Client: The target is a DUF2218 domain-containing protein from Micrococcaceae: MYTASAIVPTETAKRYSKQLAAHLGRRAEIRLEPDGERIVLSSGSCLLLSRADALELRAESDTEEGLERTKHVTGSHLERFGQRYGLVVQWAQP

The starting antibody Fv is: VH: EVQLQQSGAELVKPGASVKLSCTSSGFTDPSYSVQWVKQRPEEGLEWIGRILVYYGSTKYDPKFQGKATITVDTSSNTAYLQLNSLTSEDTALYYCTRGYFGFVSAFEYWGQGTLVTVSA VL: DIQMTQSPASLSASVGETVTITCRASGNIRNYLSWFQQKQGKSPQLLVYSASRLEDGVPSRFSGSGSGTQYSLKINSLQPEDFGTYYCQHANDDSATFGGGTKLEIK

Predicted complex (target, then binder):
């Protein structure tokens, strides 16, 4: 299992999380988990965790290529939603 | 609104090559792929291959390995399908499609098709 | 590689009838299955994805179902505009396979 995470500073984490899940959920399964919503893609999955001052993304996949695709799909869509405010998703691996 | 415009019909001789184009407009999704699909007259659909545009990486159905080459020019939002060593079996309608990679279906938007006729 | 067997190859029906088209995969495809409609002289159009989810703008008389290796497309109350050819497809980011197609003709 390959993993990566991103902490995206924002005061509107719940709004972005809802927007991302609604948009991607047109094509992907959205799974409710105790800590947040998980976007399930064919390449992997990404858990969305809302904090008061940030949106956390936790991506995972069985393959390195799948992890890269999952990071790109979720991160680039979130960046597009936050484009007016210069929102940037920077991924880190544990 | 996404629209895919394919190049015009081709009439070519056996042994030649042809390069078909597919230009998109209105497509703003950062996570997309381009697929190519073959349909011979009165027959079904065959997947040729795809390119993941962001990565520039290609995959092909084994039947088309060596026959087809898929490329993309991101500055013009144009994808290409090159077909080599044409025979009568290559006479077909060729579709481009676009959709999201990482999802269950990447075949959301279809071009109008380009007819390639291989005739002696 | 996954092979898709679609049946029937052709089907005649009257306006107002209900028809079902089936598609069998050679292995478990975990609902990574789509249905396409192709009218004469036109490009294919996506109807159903993820086995059972309707694409936007598709009438509710279309429905997809199934799991594992067995999948179906059902068309209730056929309309004149529903005649054409239908294809199932299994696909992921790396490959795709179409079923052989079902030509739906007016009786």
């Amino acid at each position: 299992m390959y993993t990566a995470s991103a902490i995206v500073p924002t005061e509107t984490a719940k709004r972005y999380s809802k927007q991302l899940a609604a948009h991607l959920g047109r094509r992907a399964e959205i799974r409710l988990e105790p800590d947040g919503e998980r976007i399930v893609l064919s390449s992997g999955s990404c858990l969305l965790l809302s904090r008061a001052d940030a949106l956390e993304l936790r991506a995972e996949s069985d393959t390195e290529e799948g992890l890269e695709r999952t990071k790109h799909v979720t991160g680039s869509h979130l960046e597009r939603f936050g484009q007016r405010y210069g929102l940037v998703v920077q991924w880190a691996q544990p | 609104e996404v629209q895919l415009q394919q190049s015009g019909a081709e009439l070519v001789k056996p042994g030649a090559s042809v390069k078909l184009s597919c230009t998109s407009s209105g497509f703003t999704d950062p996570s997309y792929s381009v697929q190519w699909v073959k349909q011979r007259p009165e027959e079904g659909l065959e997947w040729i291959g795809r390119i993941l545009v962001y990565y520039g990486s290609t995959k092909y159905d084994p039947k088309f390995q060596g026959k087809a080459t898929i490329t993309v020019d991101t500055s013009s939002n144009t994808a290409y399908l090159q077909l080599n060593s044409l025979t009568s079996e290559d006479t077909a309608l060729y579709y481009c499609t676009r959709g999201y990679f990482g999802f269950v279906s990447a075949f959301e938007y279809w071009g109008q098709g380009t007819l390639v006729t291989v005739s002696a | 590689d996954i092979q898709m067997t679609q049946s029937p190859a052709s089907l005649s029906a009257s306006v107002g009838e209900t028809v079902t088209i089936t598609c069998r995969a050679s292995g478990n495809i975990r609902n990574y299955l789509s249905w396409f409609q192709q009218k004469q002289g036109k490009s294919p159009q996506l109807l159903v994805y993820s086995a059972s989810r309707l694409e936007d703008g598709v009438p509710s008389r279309f429905s997809g179902s199934g799991s594992g290796t067995q999948y179906s497309l059902k068309i209730n109350s056929l309309q004149p505009e529903d005649f054409g050819t239908y294809y199932c497809q299994h696909a992921n980011d790396d490959s795709a396979t179409f079923g052989g197609g079902t030509k739906l003709e007016i009786k």

Consultant: Every structure and binding effect discussed here is a computational prediction, not a measurement.

Client: Take H:S105P, numbering each chain sequentially, with H: for heavy, L: for light and no prefix for the target. The serine has no steady target contact. Could proline cost the binder some grip?

Consultant: Yes, the predicted grip loosens, and no reliable pose emerges. Proline may distort CDR-H3. We keep the starting design.

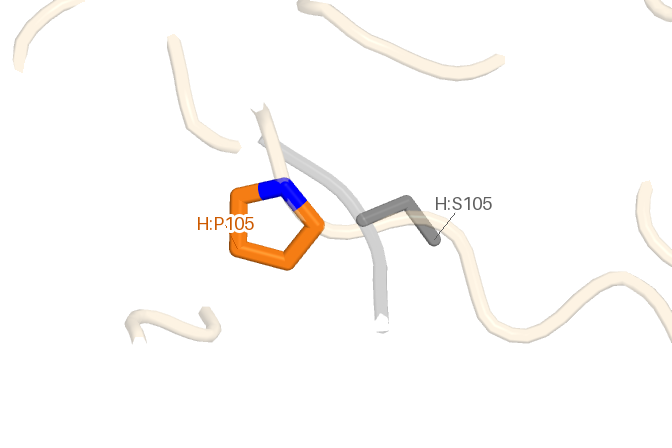
H:S105P has no target residue close enough to draw; close-ups show old side chains in gray, new ones in orange and target residues in blue. Each close-up shows one of several predicted models, with close polar atoms joined by dashes; the discussion ignores those that don't recur across predictions.

Client: H:Asp29 hydrogen-bonds to His77. How does H:D29N alter recognition?

Consultant: Predicted recognition worsens sharply, leaving the pose uncertain. Asparagine is similar in size, so the negative charge probably matters. The aspartate stays.

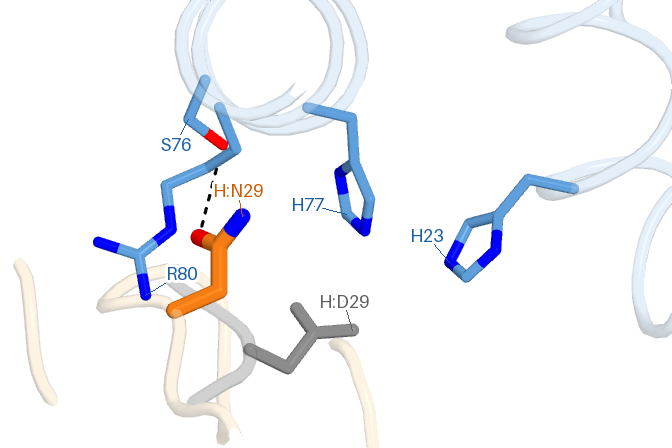
H:D29N with the target's His23, Ser76, His77 and Arg80.

Client: H:Tyr54 rests against His72, and L:Tyr32 against Ser42. Does H:Y54D + L:Y32W reduce affinity?

Consultant: Yes, computed affinity drops steeply, so both are discarded. Without a dependable pose, contacts cannot explain why.

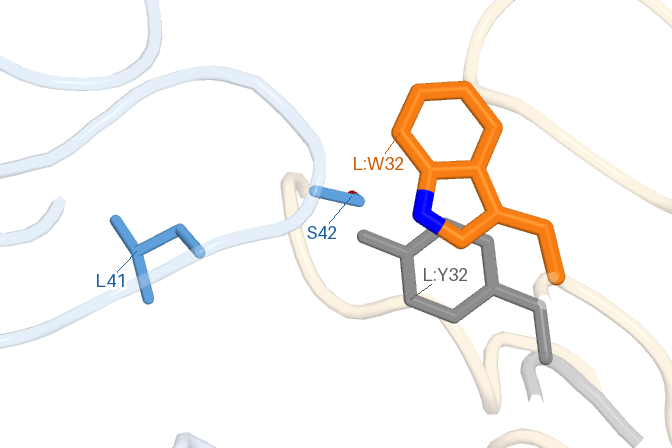
L:Y32W with the target's Leu41 and Ser42.

Client: H:Tyr55 touches Glu68 and hydrogen-bonds to its backbone. H:Y55F would impair recognition: true?

Consultant: Not true; modelled recognition improves. Phenylalanine lies against Glu68, Arg69 and His72. Removing the hydroxyl may free the ring to settle along this helix. This becomes the best design so far.

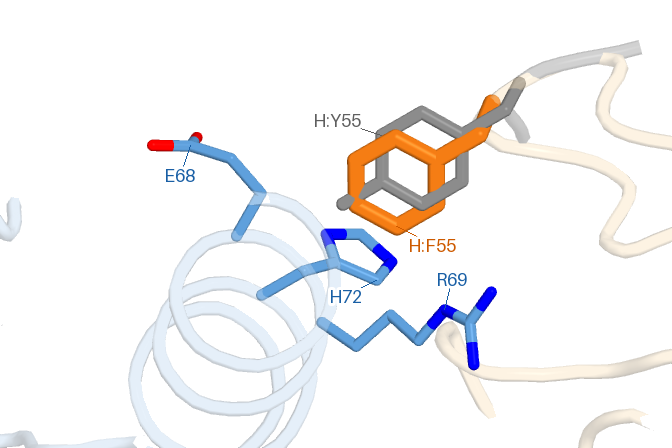
H:Y55F with the target's Glu68, Arg69 and His72.

Client: H:Leu52 meets Arg69, alongside H:Phe55 on that helix. What does H:L52I + H:F55Y do to binding?

Consultant: It greatly weakens predicted binding, and no clear pose remains. The restored hydroxyl probably contributes, though isoleucine's branching may too. Neither is kept.

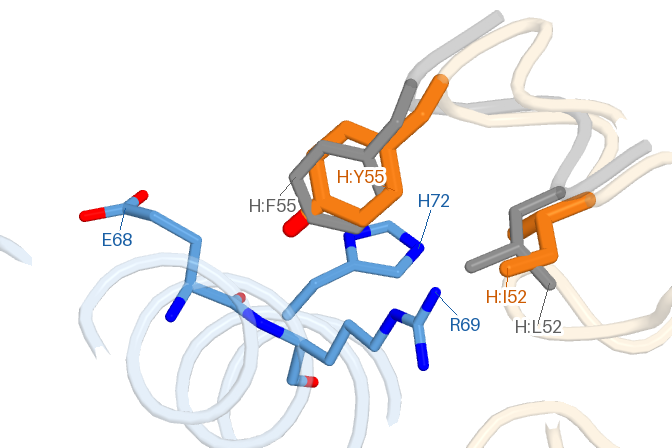
H:L52I + H:F55Y with the target's Glu68, Arg69 and His72.

Client: H:Phe101 contacts Arg69, His72 and Val73, while L:Ser95 has no steady partner. Could H:F101V + L:S95F loosen the grip?

Consultant: No, the computed grip tightens, and both carry forward. Valine touches only Val73, L:Phe95 makes no lasting contact, and H:Asp29 gains a hydrogen bond to His23. A smaller residue at H:101 may ease crowding, but the two mutations' effects cannot be separated.

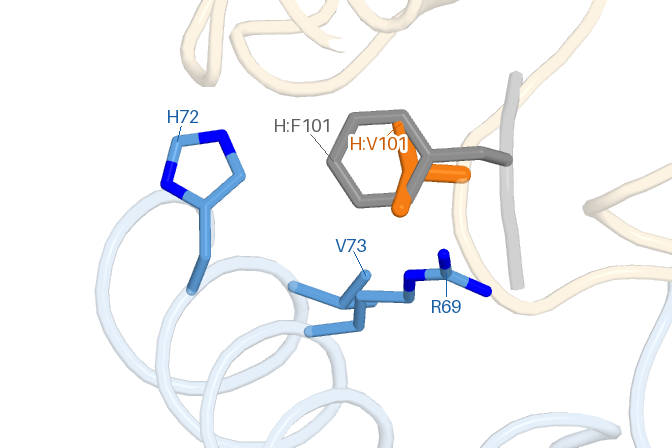
H:F101V with the target's Arg69, His72 and Val73.

Client: H:Val101 now touches Val73, and L:Ala91 has no stable target contact. How does H:V101I + L:A91G change recognition?

Consultant: Recognition is predicted to improve, making this the best design so far. Isoleucine reaches Arg69 as well as Val73, L:Gly91 stays out of contact, and the His23 bond disappears. The extra carbon may fill space, though glycine could also help by relaxing CDR-L3.

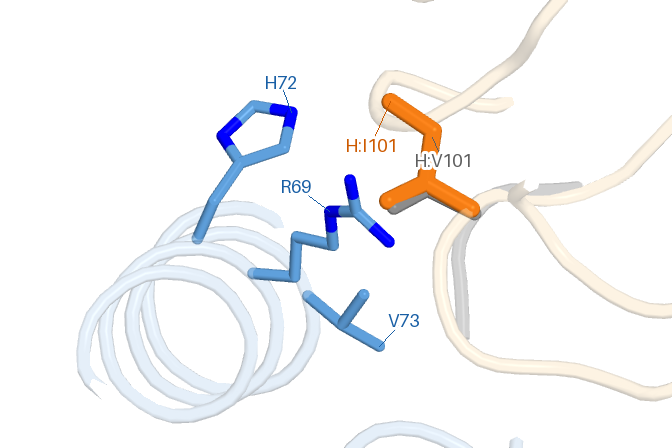
H:V101I with the target's Arg69, His72 and Val73.

Client: H:Tyr54 leans on His72, and H:Tyr100 on Arg27. Does H:Y54K + H:Y100E lower affinity?

Consultant: Yes, expected affinity falls greatly. Lysine still touches His72, but glutamate hydrogen-bonds to His77, which H:Asp29 releases. The two acids may compete, while H:Ser31 loses Val73 and H:Ile101 loses Arg69. Both tyrosines stay.

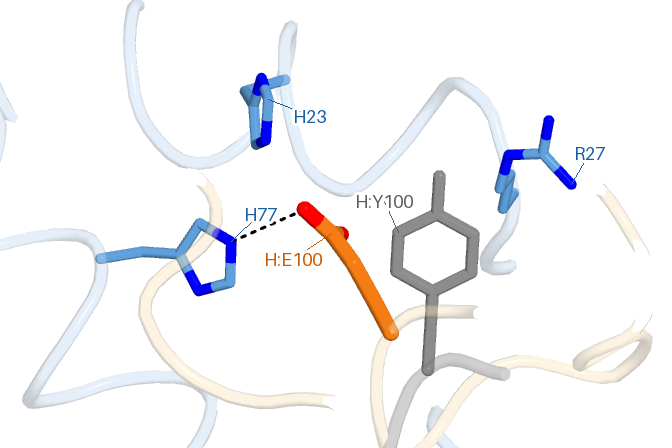
H:Y100E with the target's His23, Arg27 and His77.

Client: H:Pro30 makes a backbone hydrogen bond to His72 and nestles against Ser76, His77 and Arg80; H:Ser31 touches His72 and Val73. Is it true that H:P30N + H:S31D would impair recognition?

Consultant: True, predicted recognition suffers badly, so we drop both. Aspartate keeps His72 and forms a salt bridge with Arg80, but asparagine holds nothing steadily, and H:Thr28 and H:Asp29 lose their hydrogen bonds. Proline's rigidity probably helps present CDR-H1 to the helix.

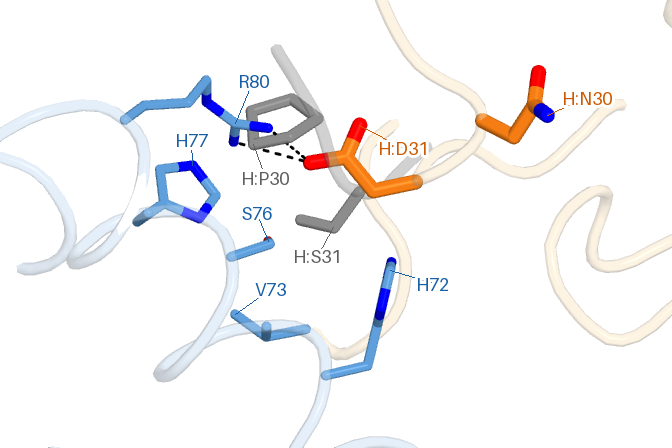
H:P30N + H:S31D with the target's His72, Val73, Ser76, His77 and Arg80.

Client: H:Gly56 lacks a steady contact, and L:Tyr32 touches Ser42. What does H:G56R + L:Y32G do to binding?

Consultant: It strengthens modelled binding, and both are kept. Neither new residue holds the target, but H:Gly102 gains a backbone hydrogen bond with Ser43, while L:Tyr49 loses its bond to Arg26's backbone. Removing the ring may let CDR-H3 fit the target's loop better, though neither mutation alone can take credit.

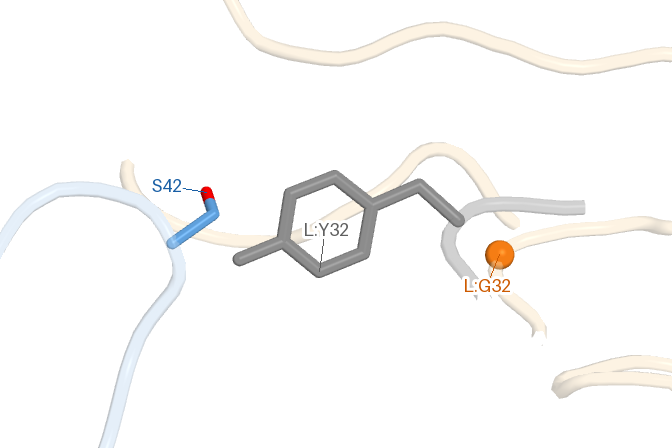
L:Y32G with the target's Ser42.

Client: H:Pro30 engages His72, Ser76 and His77, and H:Gly102 pairs with the backbone of Ser42 and Ser43. Could H:P30L + H:G102V cost some grip?

Consultant: Yes, the predicted grip loosens greatly. Leucine only grazes His72. Valine touches Leu41, Ser43, Arg69 and Val73 but forfeits the Ser43 hydrogen bond, and H:Phe103 loses Leu24. The added bulk may displace both loops, so proline and glycine remain.

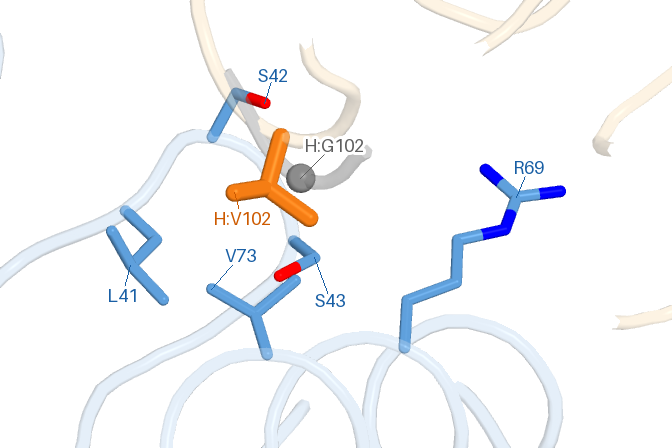
H:G102V with the target's Leu41, Ser42, Ser43, Arg69 and Val73.

Client: H:Phe55 spans Glu68, Arg69 and His72, while H:Tyr100 meets Arg27. How does H:F55Y + H:Y100E affect recognition?

Consultant: Computed recognition becomes much worse, and the mutant is set aside. Tyrosine hydrogen-bonds to Glu68 but leaves Arg69 and His72, and glutamate scarcely reaches Arg27. The new polar bonds apparently cannot repay the lost packing.

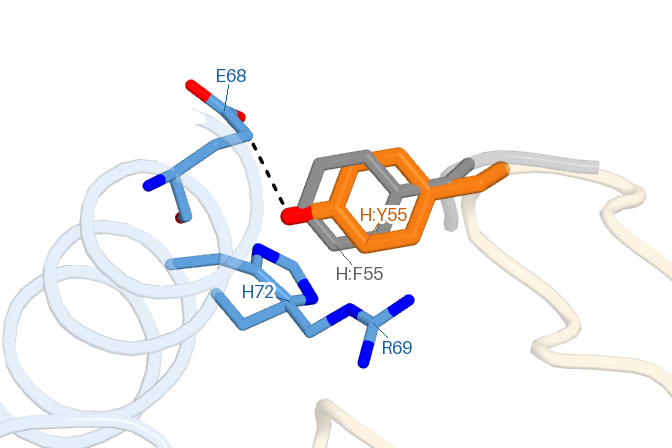
H:F55Y with the target's Glu68, Arg69 and His72.

Client: H:Phe55 covers that same patch, and L:Asp56 just brushes Arg26. Does H:F55M + L:D56E reduce affinity?

Consultant: Yes, predicted affinity decreases sharply, so neither stays. Neither new side chain finds a steady partner, and H:Asp29 trades His77 for Arg80. Flexible methionine seems a poor substitute for a flat ring.

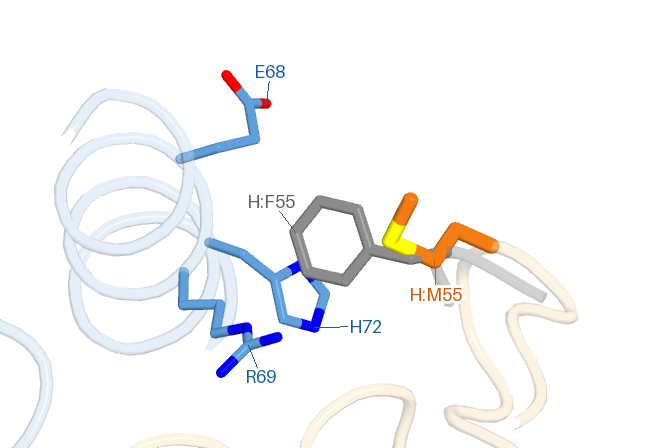
H:F55M with the target's Glu68, Arg69 and His72.

Client: H:Tyr54 contacts His72, and H:Tyr100 contacts Arg27. H:Y54P + H:Y100W would impair recognition: true?

Consultant: True, modelled recognition declines, and the tyrosines remain. Both replacements keep those partners, while H:Ser31 switches from packing against His72 to hydrogen-bonding with it. The contacts offer no clear explanation.

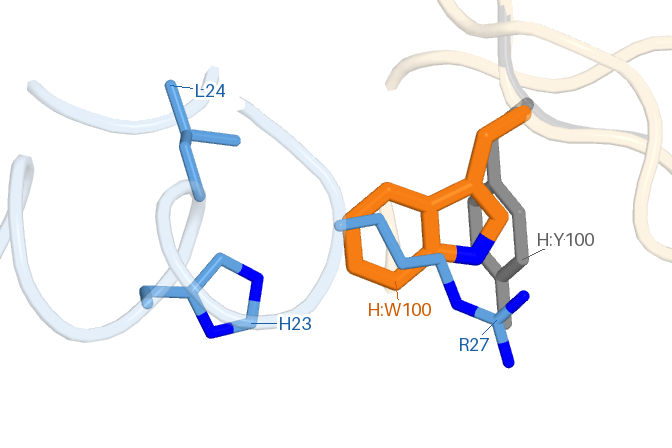
H:Y100W with the target's His23, Leu24 and Arg27.

Client: H:Phe55 lies across Glu68, Arg69 and His72, and H:Ile101 against Arg69 and Val73. What does H:F55Y + H:I101F do to binding?

Consultant: It weakens predicted binding greatly, so both reversions are rejected. Tyrosine again engages only Glu68. Phenylalanine adds His72, but H:Ser31 loses its packing and H:Gly102 its Ser43 bond. The larger ring may crowd its neighbours, although the tyrosine could account for much of the loss.

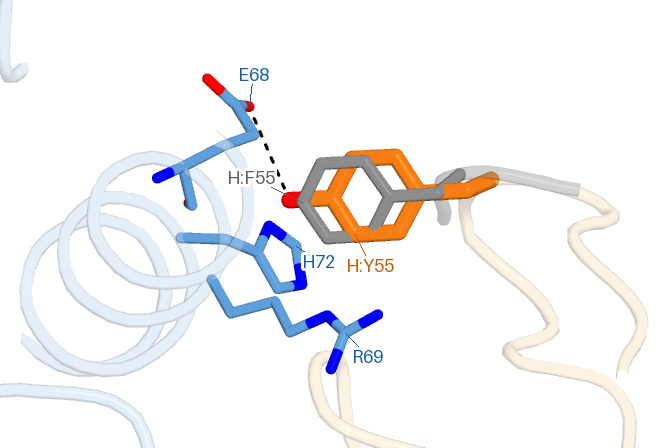
H:F55Y with the target's Glu68, Arg69 and His72.

Client: L:Asp93 sits against Arg69 in a salt bridge. Could L:D93N cost the binder some grip?

Consultant: Yes, the computed grip loosens greatly. Asparagine hardly reaches Arg69, and L:Asp94 ends up near the like-charged Glu65. This single change suggests that the charge is important, so the aspartate stays.

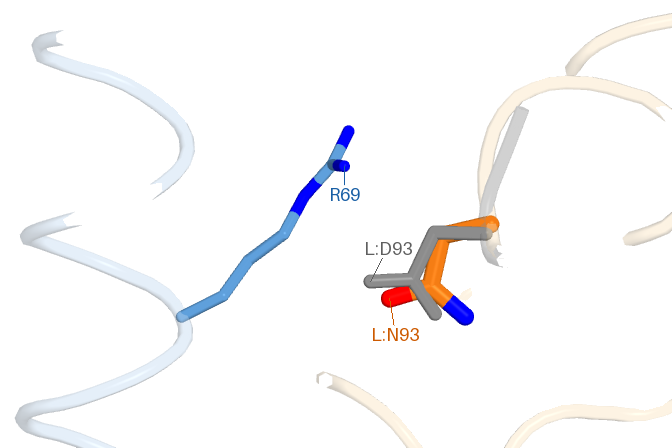
L:D93N with the target's Arg69.

Client: Which design is best overall?

Consultant: The one carrying H:Y55F + H:G56R + H:F101I + L:Y32G + L:A91G + L:S95F, predicted to bind far better than the start, with a confidently modelled interface: VH: EVQLQQSGAELVKPGASVKLSCTSSGFTDPSYSVQWVKQRPEEGLEWIGRILVYFRSTKYDPKFQGKATITVDTSSNTAYLQLNSLTSEDTALYYCTRGYIGFVSAFEYWGQGTLVTVSA VL: DIQMTQSPASLSASVGETVTITCRASGNIRNGLSWFQQKQGKSPQLLVYSASRLEDGVPSRFSGSGSGTQYSLKINSLQPEDFGTYYCQHGNDDFATFGGGTKLEIK

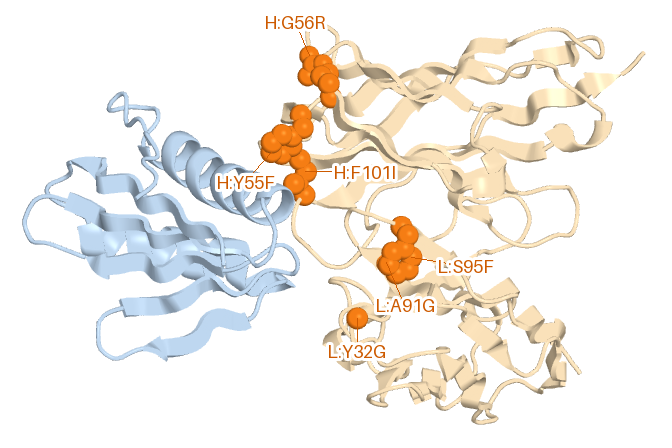
The whole final complex, with the target pale blue, the binder pale orange and side chains that differ from the start as orange spheres.

Client: What does this target want from a binder?

Consultant: The predictions favor nonpolar packing along the helix from Glu68 to Val73, using H:Leu52, H:Tyr54, a hydroxyl-free ring at H:55 and probably a medium-sized aliphatic residue at H:101. They also favor well-placed acids, especially H:Asp29 at His77 and L:Asp93 at Arg69. L:Asp94 and H:Glu108 add modelled salt bridges to Arg69 and Arg27, respectively.

Loop shape seems to matter too. In the favored design, H:Pro30 fits against the helix and H:Gly102 pairs with Ser42 and Ser43, perhaps helped by a small residue at L:32. H:Tyr100 rests on Arg27, and H:Phe103 sits among Leu24, Arg27, Ala28 and Leu41.

The predictions argue against neutralising H:Asp29 or L:Asp93, tyrosine at H:55 and proline at H:105. Paired mutations also cast doubt on replacing H:Pro30, H:Tyr54 or H:Tyr100, or enlarging H:Gly102. An extra contact is seldom favored when it disturbs the existing fit.